Biochemist: The target is an archaeal/bacterial peptidase C-terminal domain-containing protein from Deinococcus, or possibly one domain of it: MFGVVSWGIANVCTKATAFARVGEYQPWITSVTGVQAQSGGTTGPVPAKTTTYTGSVGSAASSYKPGTGGFSYAGGTLKASLSGPSGTDFDLFLQKLSSTGTWTDVASSETSTSTESINYAAGSGTYRWEVYAYSGSGSYTLTETK

The starting design is an 87-residue minibinder: QSYSGDYTRSYTFPFRDKNDPNRYLILRVYIDKNGNVVGESYYYSSKADPEYYAEKIKKLSEEEKEEFLKLGEKYSKEYGQEILFEV

Structure prediction before any mutation:
Amino acid sequence: MFGVVSWGIANVCTKATAFARVGEYQPWITSVTGVQAQSGGTTGPVPAKTTTYTGSVGSAASSYKPGTGGFSYAGGTLKASLSGPSGTDFDLFLQKLSSTGTWTDVASSETSTSTESINYAAGSGTYRWEVYAYSGSGSYTLTETK
Amino acid sequence: QSYSGDYTRSYTFPFRDKNDPNRYLILRVYIDKNGNVVGESYYYSSKADPEYYAEKIKKLSEEEKEEFLKLGEKYSKEYGQEILFEV
Repeated sequence: MFGVVSWGIANVCTKATAFARVGEYQPWITSVTGVQAQSGGTTGPVPAKTTTYTGSVGSAASSYKPGTGGFSYAGGTLKASLSGPSGTDFDLFLQKLSSTGTWTDVASSETSTSTESINYAAGSGTYRWEVYAYSGSGSYTLTETK
Repeated sequence: QSYSGDYTRSYTFPFRDKNDPNRYLILRVYIDKNGNVVGESYYYSSKADPEYYAEKIKKLSEEEKEEFLKLGEKYSKEYGQEILFEV
């Protein structure tokens, strides 16, 4: 019955991690400029911090964490795990504030359930998590490690 | 690129990138209550799994399925080489 659209297949990674950075302008170029010598001289590794958000989202609506204004990030590995009710389909997006002041997706996890995870190699910038209720509504838990 | 407040639904299309067969373009399209596209946002990924998207299509109403397929076909020509989706 319903229409069929042809897509190329890969074993899913619900993490859009490794090559999402093709459009993020070459993190390796930053390391070539010698910035790493100065960056390495100012701070040691920052220990990962885990934050658990709880929230709710209505049908076909979005919820943002830590809020619509997001958070500043100096760069590193951004991780998050979403958990929502069985029978719902909440999707997880990582968004970055562009230089023109718009929010753009840089990673997503869009399984057919509300269990999602993202592991993203992030440059510096302002980011936010979006939980989008593709189907259903209800409460969720979003566990962030950064 | 995304526009908050005016849309009532979004769809995601993982296309094969027409310029690089080893990657996918992941396009999210935002639609308002009248069926107008009011935003587009995309990024590149080395992987996409059409079986996850197939399961998500089953949750759409018949009208939404038609909308999704029309948009997928339209944007496939603009951004990607093909979309393969099985019911």

Where does it sit?

Structural biologist: Across a surface that mixes the target's acidic D89, D91, D105, E110 and E130 with its aromatic W7, F93 and Y134. Every structure and binding effect we discuss is computed, not measured. Each design is built on the running best and compared with it.

Biochemist: Is the design with R28->A and L60->W worse at binding than the start?

Structural biologist: Yes, it is predicted to be far worse. In the starting binder, R28 on strand 2 lies against target F93 and forms salt bridges with D105 and E130, while loop residue L60 rests on target Y134. Alanine lacks arginine's charge and reach, and tryptophan adds bulk. Either could hurt, and the variant cannot be placed reliably.

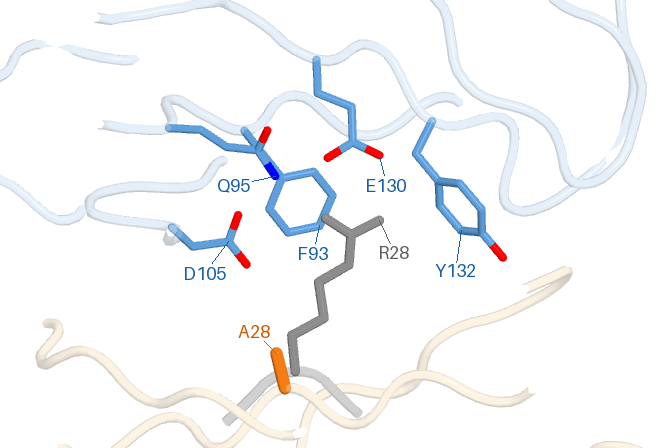
R28->A near target F93, D105 and E130, with the old side chain gray, the new one orange and target residues blue. Dashes in these pictures mark polar contacts in a single prediction; the text goes by what most predictions agree on, which may be fewer bonds.

Biochemist: Is it correct that S41->N with K59->L outperforms the running best?

Structural biologist: No, it is predicted to underperform badly. Binder S41, on strand 3, hydrogen-bonds to the backbone of target D105. Binder K59, on helix 1, pairs with target D89 and bonds to the S112 backbone. Leucine can do neither, and asparagine may fit poorly where serine sits, though there is no dependable pose to confirm this.

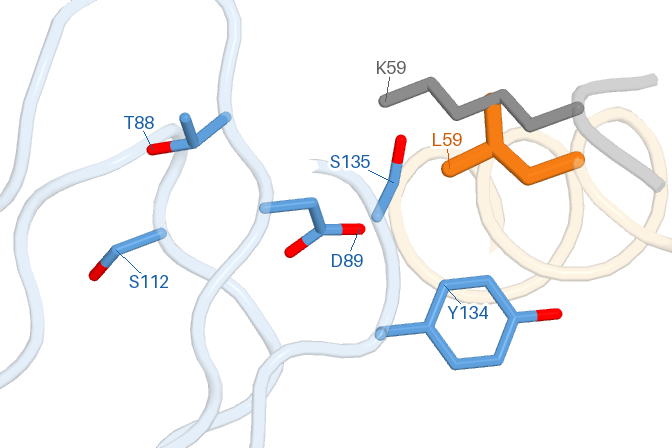
K59->L beside target D89, S112 and Y134.

Biochemist: R9->I with F85->H would impair recognition. True?

Structural biologist: True, modelled recognition is impaired. Binder R9, on strand 1, only grazes target Y132, whereas loop residue F85 lies against target W7. The more polar histidine may be a poorer partner for that ring, but the new placement is uncertain and either replacement could be responsible.

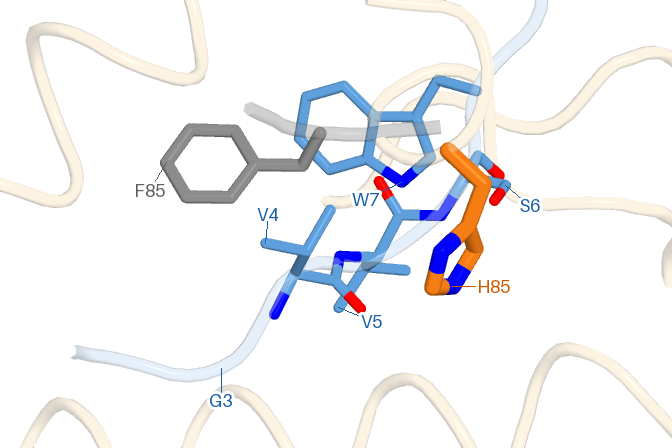
F85->H beside target residues G3 through W7.

Biochemist: What would you expect from R28->V and L69->V?

Structural biologist: Expect much weaker binding. Valine suits strands but cannot replace R28's salt bridges to target D105 and E130. On binder helix 2, it also shortens the side chain that meets target G3. No convincing pose emerges.

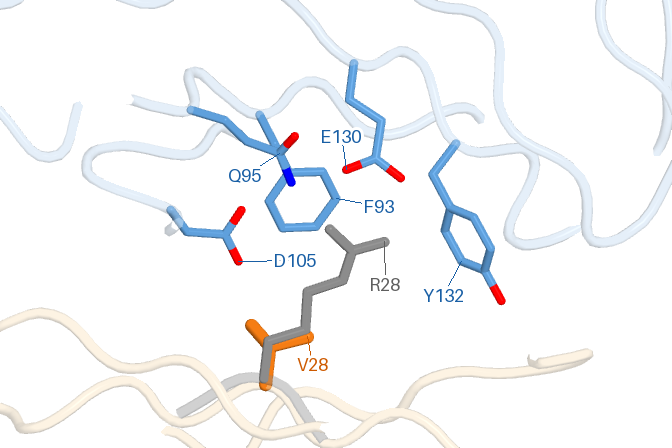
R28->V near target F93, D105 and E130.

Biochemist: Tell me what I26->M and F68->Y do to affinity.

Structural biologist: They raise predicted affinity greatly, and this becomes the running best. Beforehand, binder I26 on strand 2 brushes target E110, and F68 on helix 2 leans on target W7. Neither new side chain keeps a lasting contact. Instead the binder shifts: its Y30 and S41 gain hydrogen bonds to target D105, while its S2 loses one to the backbone of target W103. The benefit may come from that reseating, and I cannot assign it to either replacement alone.

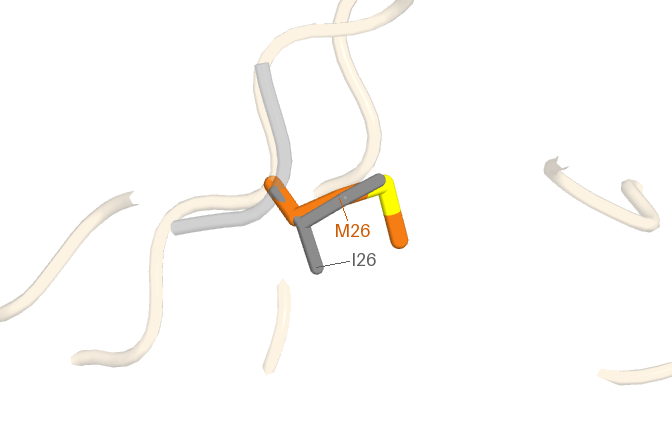
I26->M, with no target residue near enough to draw.

Biochemist: Could you help me understand how M26->I with V37->L affects recognition?

Structural biologist: Predicted recognition suffers. The pose moves, and the restored I26 again skims target E110, while binder loop position 37 has no persistent contact either way. This hints that methionine is useful, but V37->L could also explain the loss.

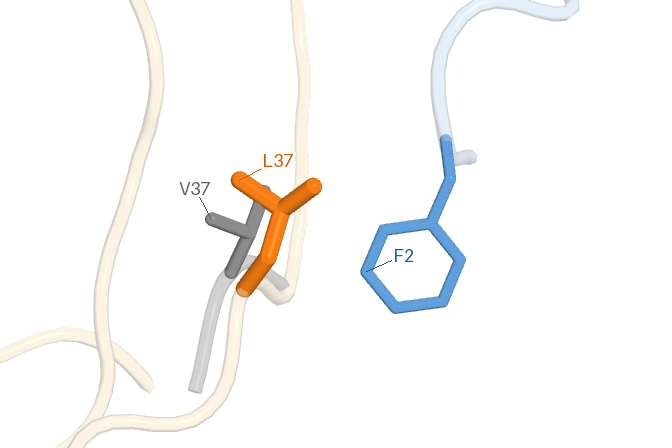
V37->L near target F2.

Biochemist: Is V37->L with Y52->K worse than the running best?

Structural biologist: Yes, computed binding is worse. The binder shifts and its L37 now meets target F19. On helix 1, however, Y52's packing against target T111 gives way to glancing lysine contacts with T111 and S112, and binder K59 loses its salt bridge to target D89. Extra positive charge seems no guarantee, even on an acidic surface.

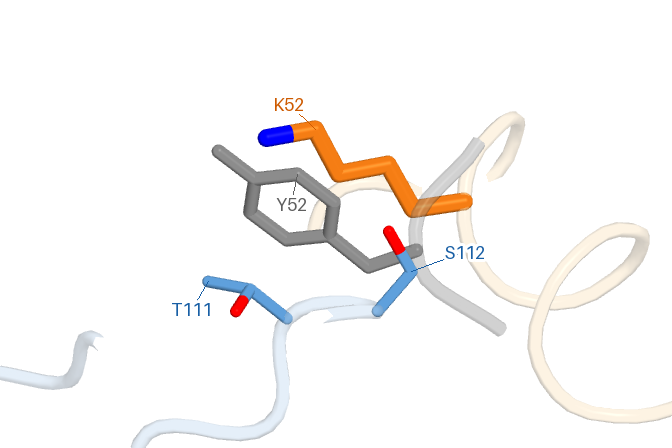
Y52->K beside target T111 and S112.

Biochemist: Would it be fair to say R28->E with N36->H outperforms the running best?

Structural biologist: No, it falls far short in the prediction, with no trustworthy pose. Binder loop residue N36 has no regular partner to lose. Glutamate at 28, though, would face the target's D105 and E130, plausibly turning attraction into repulsion.

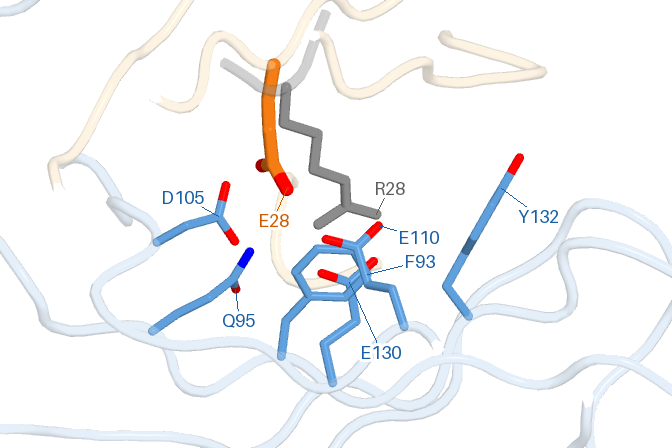
R28->E near target F93, D105, E110 and E130.

Biochemist: Suppose I say Y7->L with E55->Y impairs recognition. True?

Structural biologist: True, as predicted here. Binder loop residue Y7 hydrogen-bonds to target Y64 and E130, whereas leucine has no hydroxyl and holds no contact. On helix 1, position 55 rests on target S112 as either residue. The pose also shifts, and binder K56 stops packing against S112, so several things could contribute.

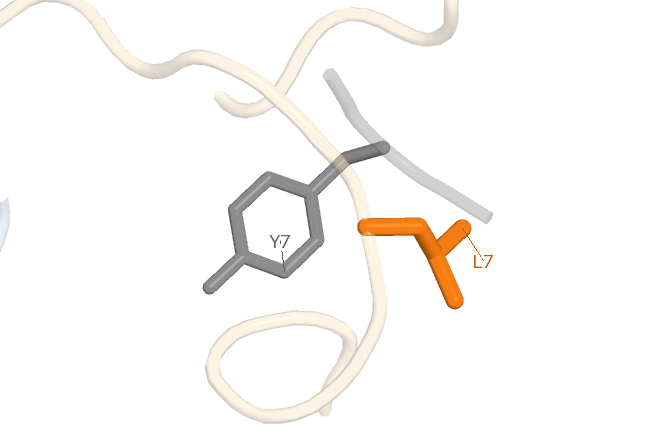
Y7->L, with no target residue within drawing distance.

Biochemist: What should I expect from R9->D and Y53->H?

Structural biologist: Expect far weaker binding, in a different pose. On binder helix 1, histidine preserves Y53's packing against target E110 but loses the hydrogen bond. Binder position 9 still only grazes target Y132, although reversing its charge near an acidic surface may be costly.

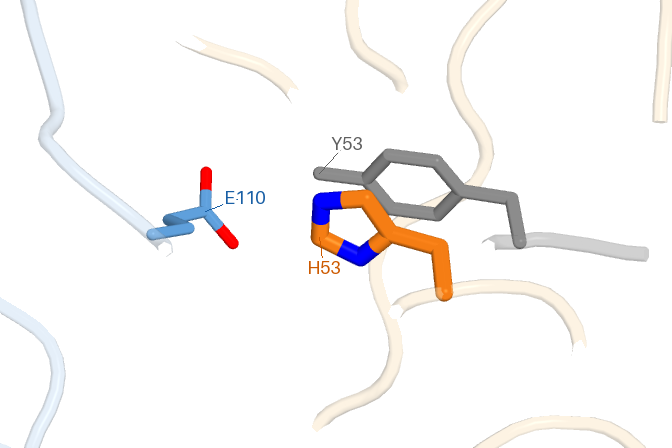
Y53->H beside target E110.

Biochemist: Tell me what S46->D with E82->Q does to affinity.

Structural biologist: It raises computed affinity, and both replacements join the running best. These binder loop positions have no stable target contact before or after. One gains a negative charge, the other loses one, and the pose adjusts. The contacts do not explain the gain.

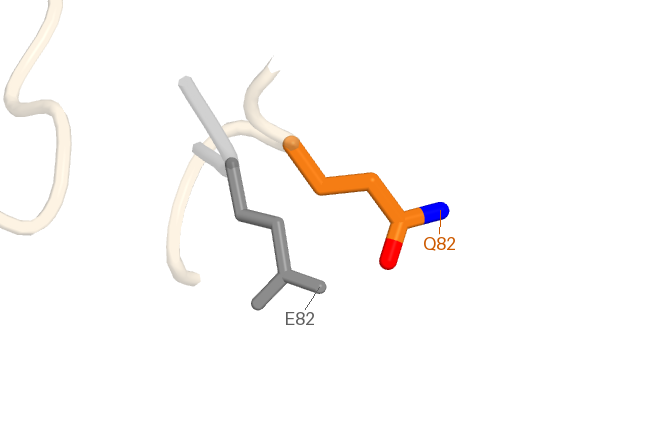
E82->Q, with no target residue close enough to show.

Biochemist: I wonder how Q1->W and K56->Y affect recognition.

Structural biologist: Modelled recognition suffers severely, leaving the placement unresolved. The binder's terminal Q1 merely brushes target T102 and W103. Its K56, on helix 1, bridges target D89 and D91, bonds to the T111 backbone, and nestles against S112 and Y134. A neutral, bulky tyrosine cannot pair with those acids as lysine does, making it the likelier cause.

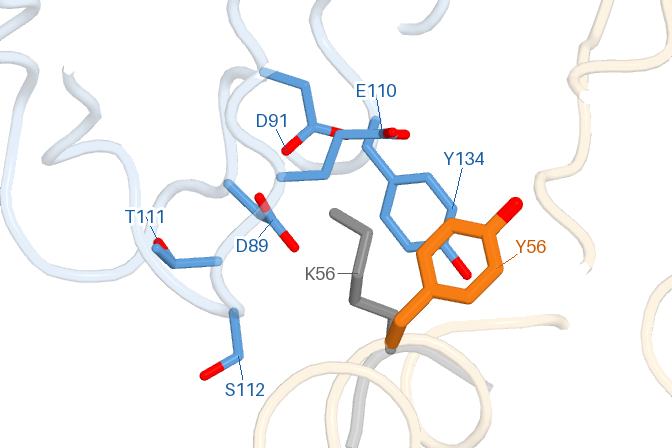
K56->Y among target D89, D91, T111, S112 and Y134.

Biochemist: Does the design with T12->H and Y30->D bind worse than the running best?

Structural biologist: Yes, far worse by prediction. Binder T12, on strand 1, packs against and hydrogen-bonds to target E110, and Y30, on strand 2, bonds to target D105. Histidine may crowd the first acid and aspartate may repel the second, but without a reliable pose that remains inference.

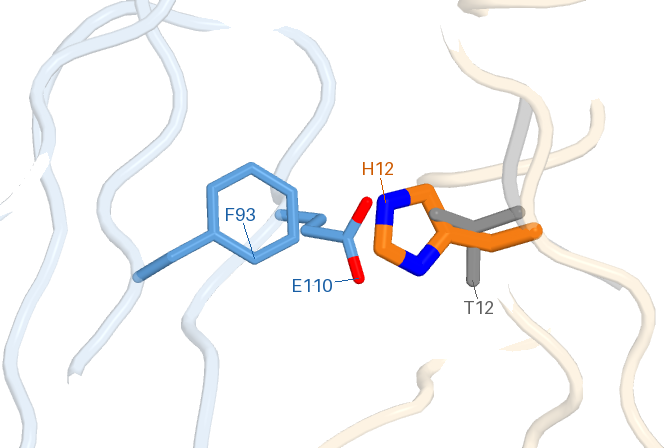
T12->H near target F93 and E110.

Biochemist: Is it correct that D6->Y with L25->M outperforms the running best?

Structural biologist: No, predicted performance is on par, so neither is kept. Binder positions 6, in a loop, and 25, on strand 2, make no sustained target contact in either form. The pose shifts and binder Y53 lets go of target E110, suggesting that this contact is dispensable here.

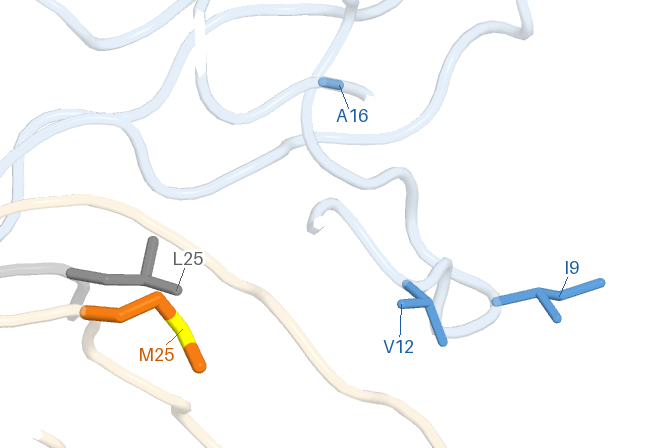
L25->M near target I9, V12 and A16.

Biochemist: D6->K with R28->M would impair recognition. True or false?

Structural biologist: True, predicted recognition drops sharply, and no pose is well supported. Binder D6 has no lasting contact to give up. Methionine might mimic R28's packing on target F93, but it cannot form the salt bridges. Designs with alanine, valine, glutamate or methionine here all fare far worse, which points to the positive charge, although each carries a second replacement.

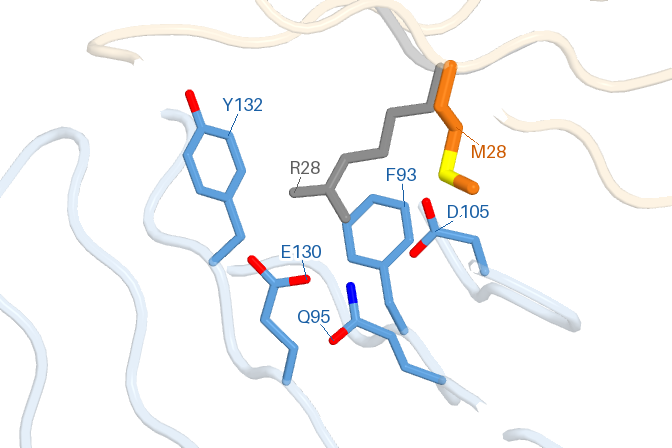
R28->M near target F93, D105 and E130.

Biochemist: What would you expect with Y3->R and D17->Y?

Structural biologist: Expect weaker binding. Both lie in binder loops. Position 3 has no steady partner either way, and the new Y17 just reaches target Y25. The binder adopts another pose, for reasons these contacts do not reveal.

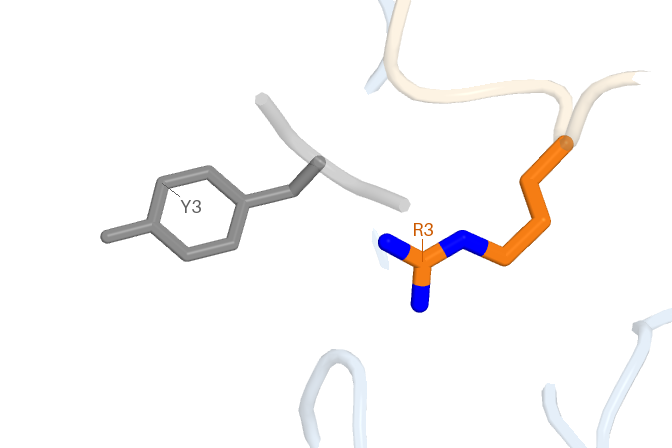
Y3->R, with no target residue near enough to appear.

Biochemist: Tell me what Y79->L and Q81->L do to affinity.

Structural biologist: They raise predicted affinity, giving a new running best. Binder position 79, on helix 2, makes no consistent target contact before or after, while loop residue 81 gains a light touch on target I9 as the pose shifts. Leucine suits that hydrophobic neighbour, but so faint a contact hardly explains the gain.

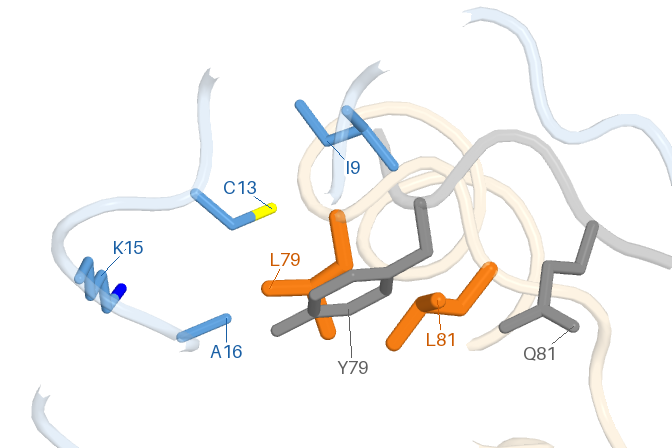
Y79->L and Q81->L near target I9, C13, K15 and A16.

Biochemist: Which design is best overall?

Structural biologist: That one, predicted to bind far better than the start, with a confident interface. It carries I26->M, S46->D, F68->Y, Y79->L, Q81->L and E82->Q: QSYSGDYTRSYTFPFRDKNDPNRYLMLRVYIDKNGNVVGESYYYSDKADPEYYAEKIKKLSEEEKEEYLKLGEKYSKELGLQILFEV

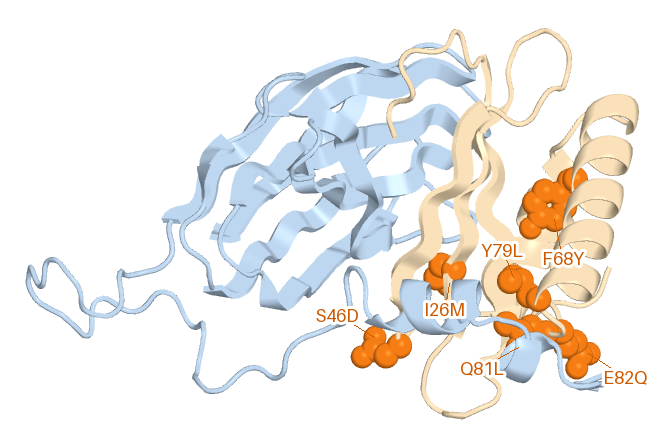
The whole final complex, with the target pale blue, the binder pale orange and side chains that differ from the start as orange spheres.

Biochemist: So what does this target want from a binder?

Structural biologist: The predictions favor long, positive side chains placed at its acids: binder R28 at target D105 and E130, binder K56 at target D89 and D91, and binder K59 at D89. Around them they favor hydroxyl groups, with binder Y30 and S41 bonding to target D105, and binder T12 and Y43 to target E110. Binder Y43 also lies along target residues 105 to 108, while binder Y52 and L60 supply aromatic and aliphatic packing against target T111 and Y134, respectively.

The predicted gains come from paired replacements outside that charged core, always with a shift in pose. In the final complex, one such residue, binder Q82, bonds to the backbone of target G3 and V4. The predictions therefore favor exploring positions with little direct contact, though many such changes fail too. They argue against neutralizing or reversing the charged anchors, setting acids opposite the target's acids, or stripping out the hydroxyls that bond to them.